Our target is a DUF2442 domain-containing protein from Actinomycetes, or possibly one domain of it. The site we are looking at is made mostly of strands and loops, and the binder is a nanobody of 117 residues.

Here is the target: MPLQHGAYVPNALLGRLVGFRLYSVEFVMDYVQLRFDGPTDDMPVLNCDVFPVVETPTSLIAPGQVGYADALRAFIPGHVVATVEETGRGLRIEFDEGAICLHPKVDEVLGPEIALLSGFRDGRCMCWRPGEESFEDLV

And here is the starting nanobody: EVQLVESGGGLVQPGRSLTLSCAASGFSIDNYLTGWYRQAPGKQRELVAAISSTAISYADSVKGRFTISRDNAKNSIYLQMNSLRPEDTALYYCAAYDLTGRGDDYWGQGTQVTVSS

The predicted pose of the binder on its target:
Amino acid sequence: MPLQHGAYVPNALLGRLVGFRLYSVEFVMDYVQLRFDGPTDDMPVLNCDVFPVVETPTSLIAPGQVGYADALRAFIPGHVVATVEETGRGLRIEFDEGAICLHPKVDEVLGPEIALLSGFRDGRCMCWRPGEESFEDLV
Amino acid sequence: EVQLVESGGGLVQPGRSLTLSCAASGFSIDNYLTGWYRQAPGKQRELVAAISSTAISYADSVKGRFTISRDNAKNSIYLQMNSLRPEDTALYYCAAYDLTGRGDDYWGQGTQVTVSS
């Protein structure tokens, strides 16, 4: 059963991360999992099938650059203050002093998926794919 | 003593408005992510709106109807709720999170909003 059918609203699910704390960053083979906890029983997980870019106050740190893992680690245990989801910008998870940004180039997408957000107790989830929804610019 | 105290809840008819207030004492809200959560009977607590020095965020279900603001001089946070619907019925909590995530988080006791004809 498709969980995304009929009611797609940009940022509706991603925006539920506001107030949650980044609990864990897990490098798993060729993808990254971001795990959150917060004031509810939800245990959201964002699977990034393409490595995100880290925005700091002074720079952008791309996957493969020196200090990339440290830059992701620096967000633990920060709270998400805002999220953005829109075509041309992809997914953006904002903290007080930076953001985790997922907007790959077409040639960086090596599989059918860009990201999956799951782990809400109401069963809501969202899978982002190139050429669809907020990634329709990736063709 | 650190406290967040909510006020302004009540019983209102659908389509009407309410303003919730949250007064903080014992700490300054300047360096916190502050906001409103709500919990309806039998449901999980959910974010309604959040505000920090850098950002304002709303739950999708309240966008365009609710407005969060804060007044640092009064150390207070507000929620203007317009066009209220029965599904907005809930206990509304004020919350404050240290922006680094390493300090204490604070919660109020809640104020009840009931939207019923």

Numbering runs sequentially along each chain, without an antibody scheme. At the start, the nanobody's Leu33, Ala55 and Ser57 gather around target Val81, while its Leu47 and Ser57 rest on target Val18. In CDR3, Tyr97, Leu99 and Arg102 meet target His79, Asp96 and Pro77, respectively. From the framework, Tyr37 and Trp107 lie against target Pro39, Gln44 reaches target Asp42 and Arg121, and Asp60 touches target Ala12.

All the structures and binding effects here are computed, and none is measured. We compare each variant with the best design so far, which I call the reference. Substitutions are always in the nanobody.

We begin with p.Leu33Tyr/p.Asp98Tyr, which ranks lower than the starting design. In the reference, Leu33 of CDR1 sits against target Val81, and Asp98 of CDR3 only grazes target His79. The tyrosines may be too bulky, but the variant cannot be placed reliably on the target, so that remains a guess.

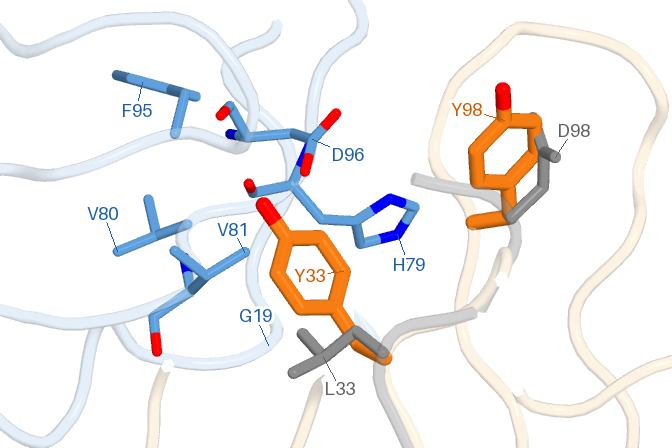
Here p.Leu33Tyr/p.Asp98Tyr is laid onto the reference pose near target His79 and Val81, with old side chains gray, new ones orange and target residues blue. Dashes in these pictures mark polar contacts in a single prediction; a bond that most other predictions lack is treated as absent in the text.

Next, p.Leu33Val/p.Tyr97Ser is predicted to weaken binding. Valine shortens the side chain that reaches target Val81, and serine removes the ring that lies on target His79. Lost packing is a plausible cause, although we have no dependable pose to confirm it.

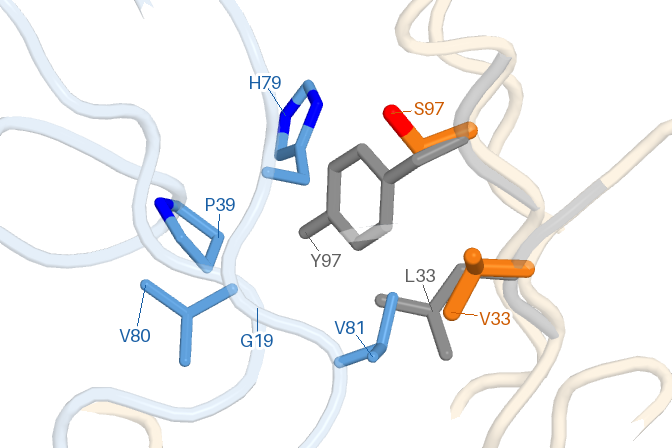
The p.Leu33Val/p.Tyr97Ser variant is overlaid on the reference pose, beside target Pro39, His79 and Val81.

With p.Leu33Met/p.Leu99Arg, predicted affinity decreases. The original leucines contact target Val81 and Asp96. You might expect arginine to pair with that aspartate, but the binding geometry becomes uncertain. Both new side chains are more flexible than leucine, and we cannot say which is responsible.

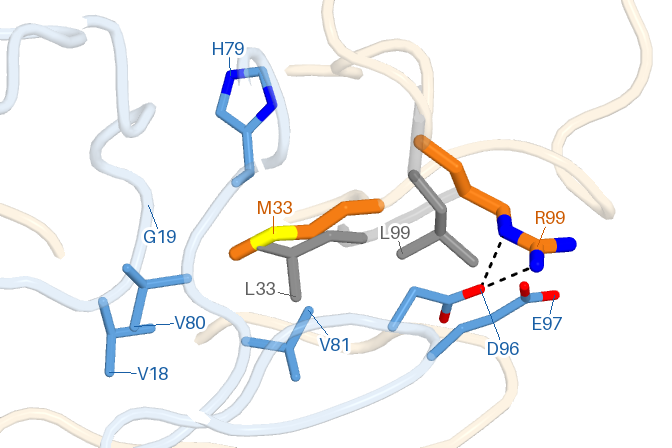
We see p.Leu33Met/p.Leu99Arg with target Val81, Asp96 and Glu97.

Now take p.Asp98His, which is predicted to strengthen binding. Where aspartate hardly reaches target His79, His98 makes a hydrogen bond to it through the backbone, and neighbouring Leu99 gains a backbone-to-backbone hydrogen bond with the same target residue. Since the gains involve backbone, replacing the charged aspartate may help CDR3 settle against this strand. This variant becomes our reference.

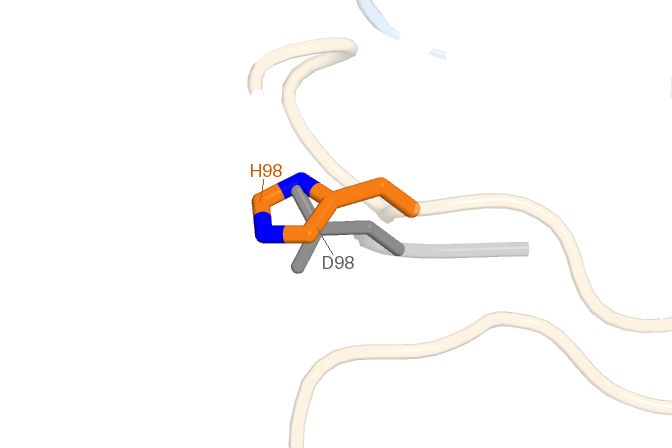
This is p.Asp98His, with no target residue near enough to be drawn.

On that background, p.Gly101Lys ranks lower. Gly101, in CDR3, brushes target Pro77 and Gly78, and lysine keeps only the faint contact with Pro77. Meanwhile, the nanobody's Arg102 comes close to target Arg21, so repulsion between positive charges may contribute to the loss.

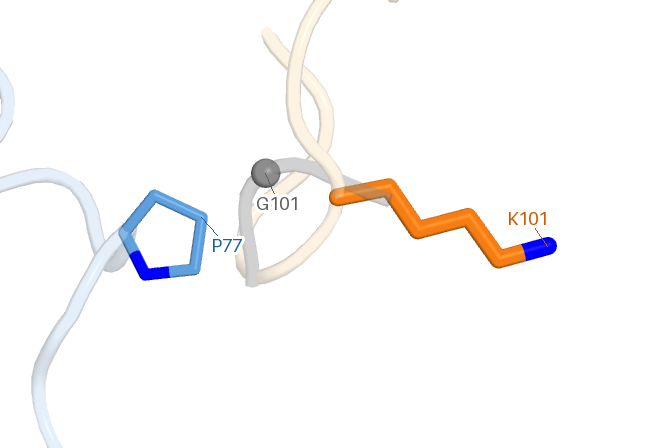
The p.Gly101Lys substitution appears beside target Pro77.

One position earlier, p.Thr100Ser leaves predicted affinity about the same. Serine keeps the hydroxyl and drops a methyl group, and either residue just skims target Pro77 and Gly78. Notice that the backbone hydrogen bond from Leu99 to target His79 disappears without evident cost, so that bond alone probably does not explain the benefit of His98. We keep Thr100.

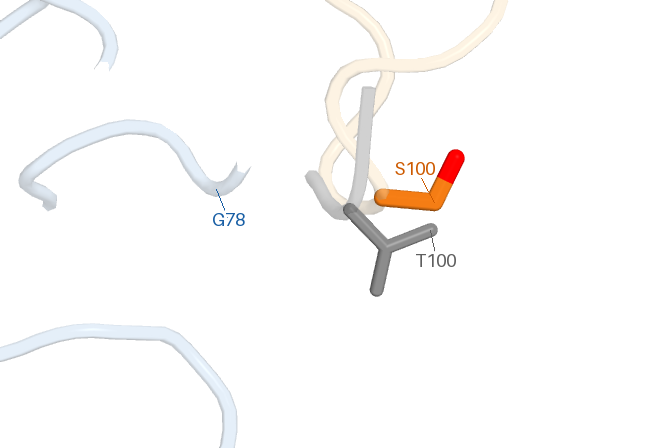
Here is p.Thr100Ser next to target Gly78.

At the same position, p.Thr100Gln ranks about level with the reference. In place of threonine's glancing contacts, the longer amide side chain makes a hydrogen bond to target Asp96. Perhaps the bond only repays the cost of taking polar groups out of water. The reference stays as it is.

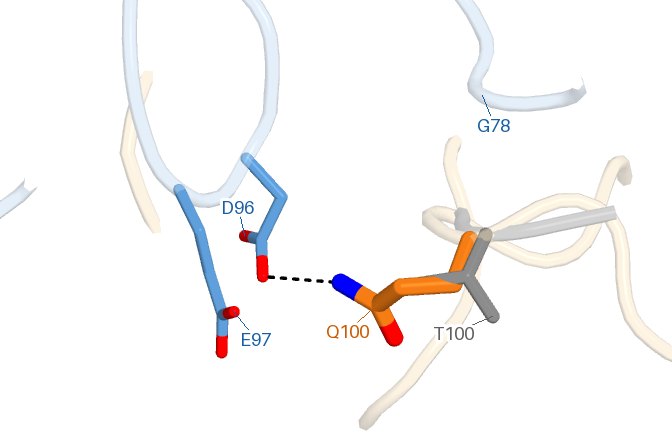
This view shows p.Thr100Gln with target Gly78, Asp96 and Glu97.

For p.Tyr97Arg/p.Leu99Ile, predicted affinity decreases sharply. In the current reference, Tyr97 lies against target Pro39 and His79, while Leu99 bonds to the His79 backbone and leans on target Asp96. No trustworthy pose emerges for the variant. A charge in place of the ring could be costly, as could isoleucine's branching next to the backbone.

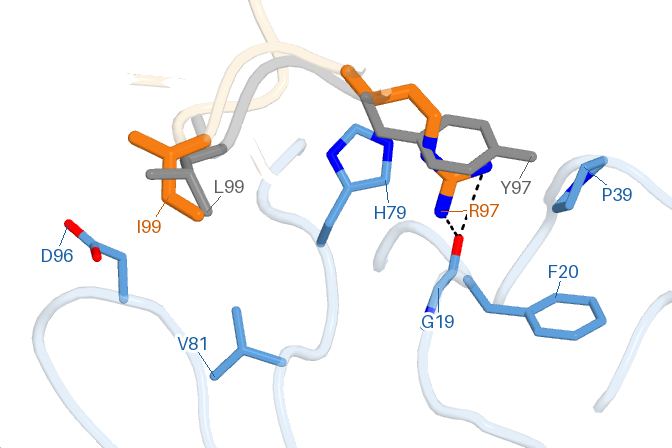
We see p.Tyr97Arg/p.Leu99Ile among target Pro39, His79 and Asp96.

The variant p.Thr54Val/p.Gly101Glu ranks far lower. Thr54, in CDR2, has only marginal contact with target Val81 and Asp96, as Gly101 does with target Pro77 and Gly78. The variant loses a hydroxyl and trades a flexible glycine for an acid. Its placement is unresolved, and those light contacts do not explain so large a loss.

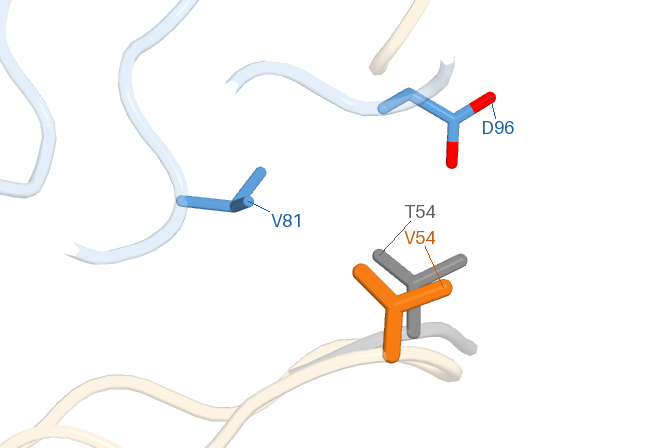
The p.Thr54Val substitution is shown with target Val81 and Asp96.

Within CDR2, p.Ser52Leu/p.Ser57Ile is predicted to weaken binding greatly. Ser52 sits at the fringe of target Val81, while Ser57 hydrogen-bonds to that residue's backbone and rests on target Val18. Larger hydrophobic side chains remove both hydroxyls and may crowd the strand, though without a reliable pose we cannot locate any clash.

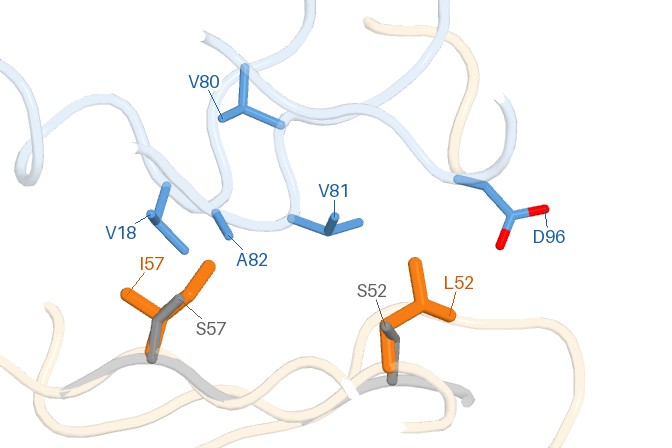
Here p.Ser52Leu/p.Ser57Ile is superimposed on the reference pose, near target Val18, Val81 and Ala82.

Back in CDR3, p.Leu99Arg/p.Thr100Val ranks far below the reference. Leu99 normally engages target His79 and Asp96, whereas Thr100 has little contact, and the new arrangement is uncertain. Arginine at 99 has now appeared in two lower-ranking variants, which casts suspicion on it, but each time another substitution comes along.

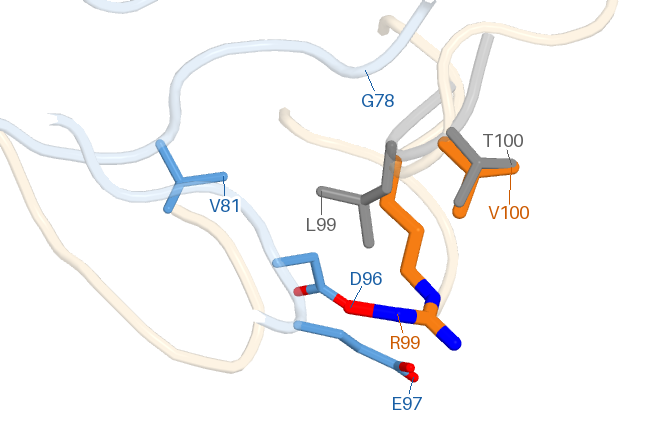
This is p.Leu99Arg/p.Thr100Val with target Gly78, Val81 and Asp96.

With p.Leu33Ala/p.Tyr97Asn, we get a large decrease in predicted affinity. Alanine removes most of the side chain that meets target Val81, and asparagine puts a small polar group where a ring meets target Pro39 and His79. Loss of nonpolar surface is a reasonable inference, although the variant has no well-defined pose to inspect.

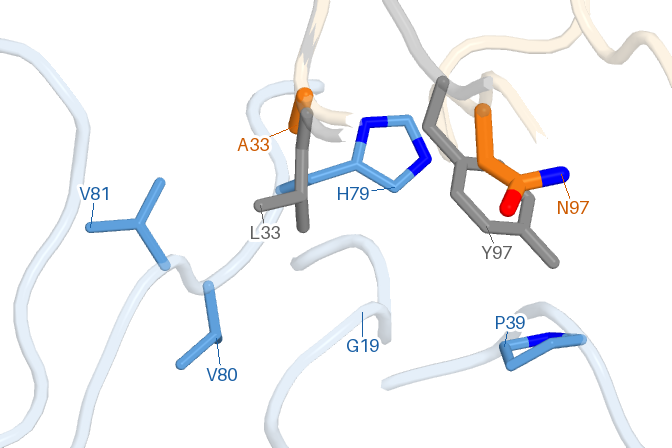
The p.Leu33Ala/p.Tyr97Asn variant is laid over the reference pose, with target Pro39, His79 and Val81.

The single substitution p.Gly101His ranks far lower. Glycine scarcely touches target Pro77 and Gly78, yet with histidine the complex can no longer be modelled with confidence. Taken with the lysine and glutamate variants, this suggests that the loop needs glycine's small size or backbone freedom.

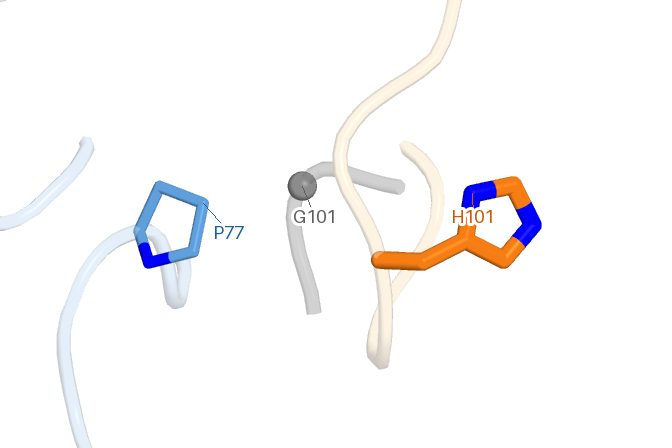
Here we see p.Gly101His beside target Pro77.

Next comes p.Ala50Val/p.Tyr97Leu, which is predicted to strengthen binding greatly. Position 50, in CDR2, only grazes target Val18 before and after. At 97, leucine keeps the packing against target His79 and exchanges target Pro39 for Gly19, and the nanobody's Asp105 gains a hydrogen bond to His79.

A compact hydrophobic side chain may fit better than tyrosine over the surface that a glycine leaves open. The contact changes point toward position 97, but neither substitution is tested alone, so the credit belongs to the pair. Both join His98 in the new reference.

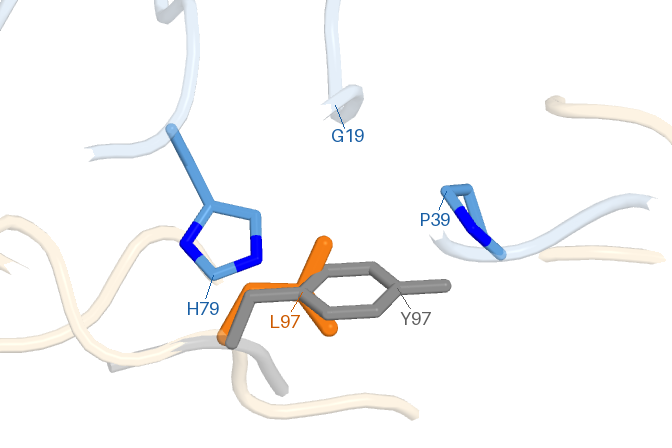
The p.Tyr97Leu substitution is shown with target Gly19, Pro39 and His79.

Against this reference, p.Leu99His decreases predicted affinity. Histidine retains the backbone bond to target His79 and the packing against target Asp96, and even adds a hydrogen bond to that aspartate. Over in CDR2, however, Ala55 loses its packing against target Val81, and Ser57 loses its bond to the Val81 backbone. The local gain seems to come at the expense of the wider fit.

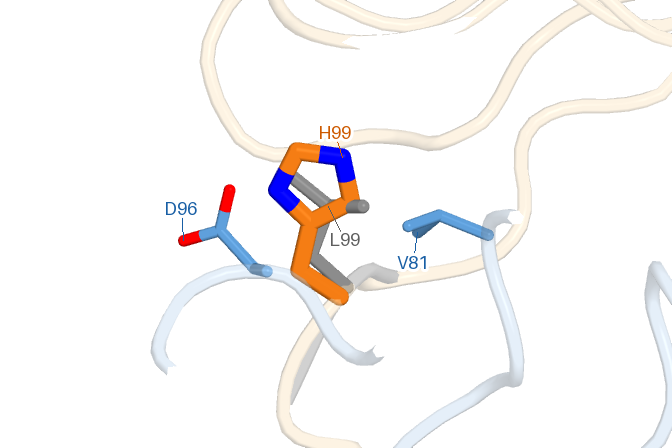
This view shows p.Leu99His with target Val81 and Asp96.

Turning to CDR2, p.Ala55Leu ranks much lower. Both alanine and leucine sit against target Val81, so the contacts do not account for the difference. One possibility is that a methyl group already fills the available space, and leucine fits only with strain.

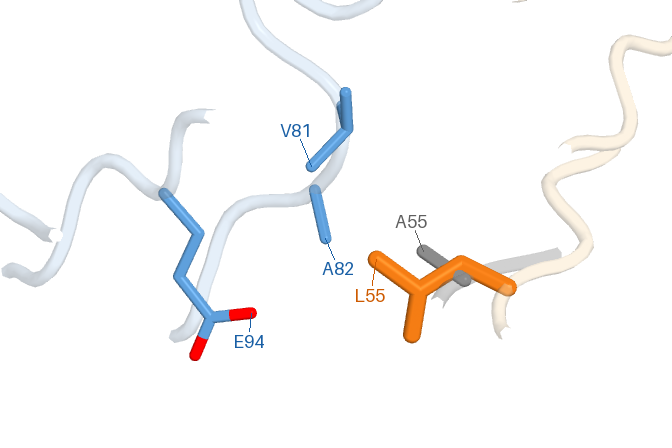
Here is p.Ala55Leu near target Val81, Ala82 and Glu94.

Nearby, p.Ser57Val makes little difference to predicted affinity. Valine gives up serine's hydrogen bond to the backbone of target Val81, keeps the contact with target Val18 and adds one with target Ala82. Extra hydrophobic packing may offset the missing bond. We carry Ser57 forward.

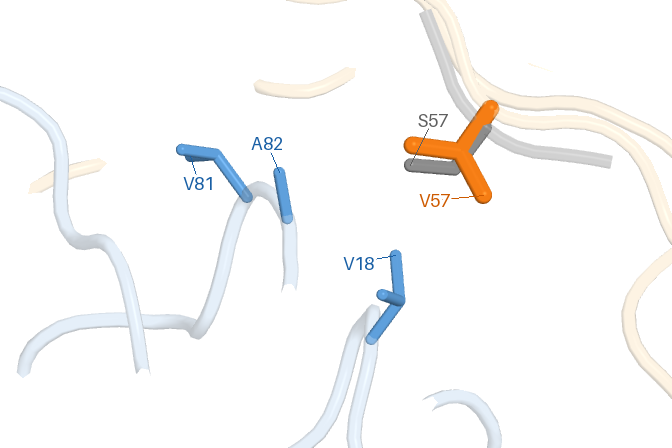
We see p.Ser57Val with target Val18, Val81 and Ala82.

The variant p.Leu33Ile/p.Ser53Thr is predicted to weaken binding. Ile33 reaches target His79 as well as Val81, while position 53, in CDR2, loses its slight contact with target Asp96. Elsewhere, Tyr37 gains packing with target Thr40, Leu97 with target Pro39, and Thr100 forms a backbone hydrogen bond with target Gly78. But Gln44 loses its bond to target Asp42, and Leu47 and Ala55 no longer rest on target Val18 and Val81. The interface appears to shift, giving up more than it gains, and we keep neither substitution.

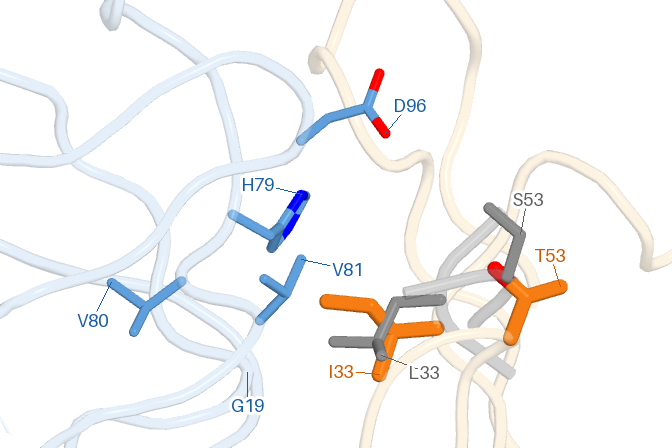
This is p.Leu33Ile/p.Ser53Thr with target His79, Val81 and Asp96.

The best design overall is therefore p.Ala50Val/p.Tyr97Leu/p.Asp98His. It ranks far higher than the start, and its interface is predicted with confidence.

Here is its sequence: EVQLVESGGGLVQPGRSLTLSCAASGFSIDNYLTGWYRQAPGKQRELVAVISSTAISYADSVKGRFTISRDNAKNSIYLQMNSLRPEDTALYYCAALHLTGRGDDYWGQGTQVTVSS

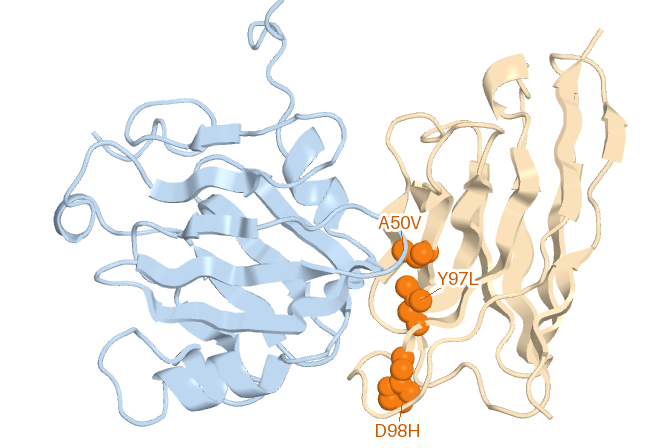
The whole final complex has the target in pale blue and the nanobody in pale orange, with side chains that differ from the start as orange spheres.

So what does this target want from a binder? The predictions favor a CDR3 fitted closely around target His79. That means a compact hydrophobic leucine at 97, tested together with Val50, histidine at 98 and leucine at 99 making backbone hydrogen bonds, and Asp105 as a polar partner. Around target Val81 and Val18, they favor keeping Leu33, a small Ala55, and serine or valine at 57. The framework, which is never varied, completes the interface, with Leu47 on target Val18, aromatic Tyr37 and Trp107 on target Pro39, and Gln44 bonded to target Asp42.

The predictions disfavor bulk at 55, histidine at 99 and every tested replacement of Gly101, while position 100 tolerates serine or glutamine. More tentatively, because the evidence comes from paired substitutions, they argue against replacing Leu33, putting polar or charged residues at 97 or arginine at 99, and enlarging 52 and 57 together. And they give little reward for an extra hydrogen bond to target Asp96, favoring designs that hold the contacts around target His79 and Val81 at the same time.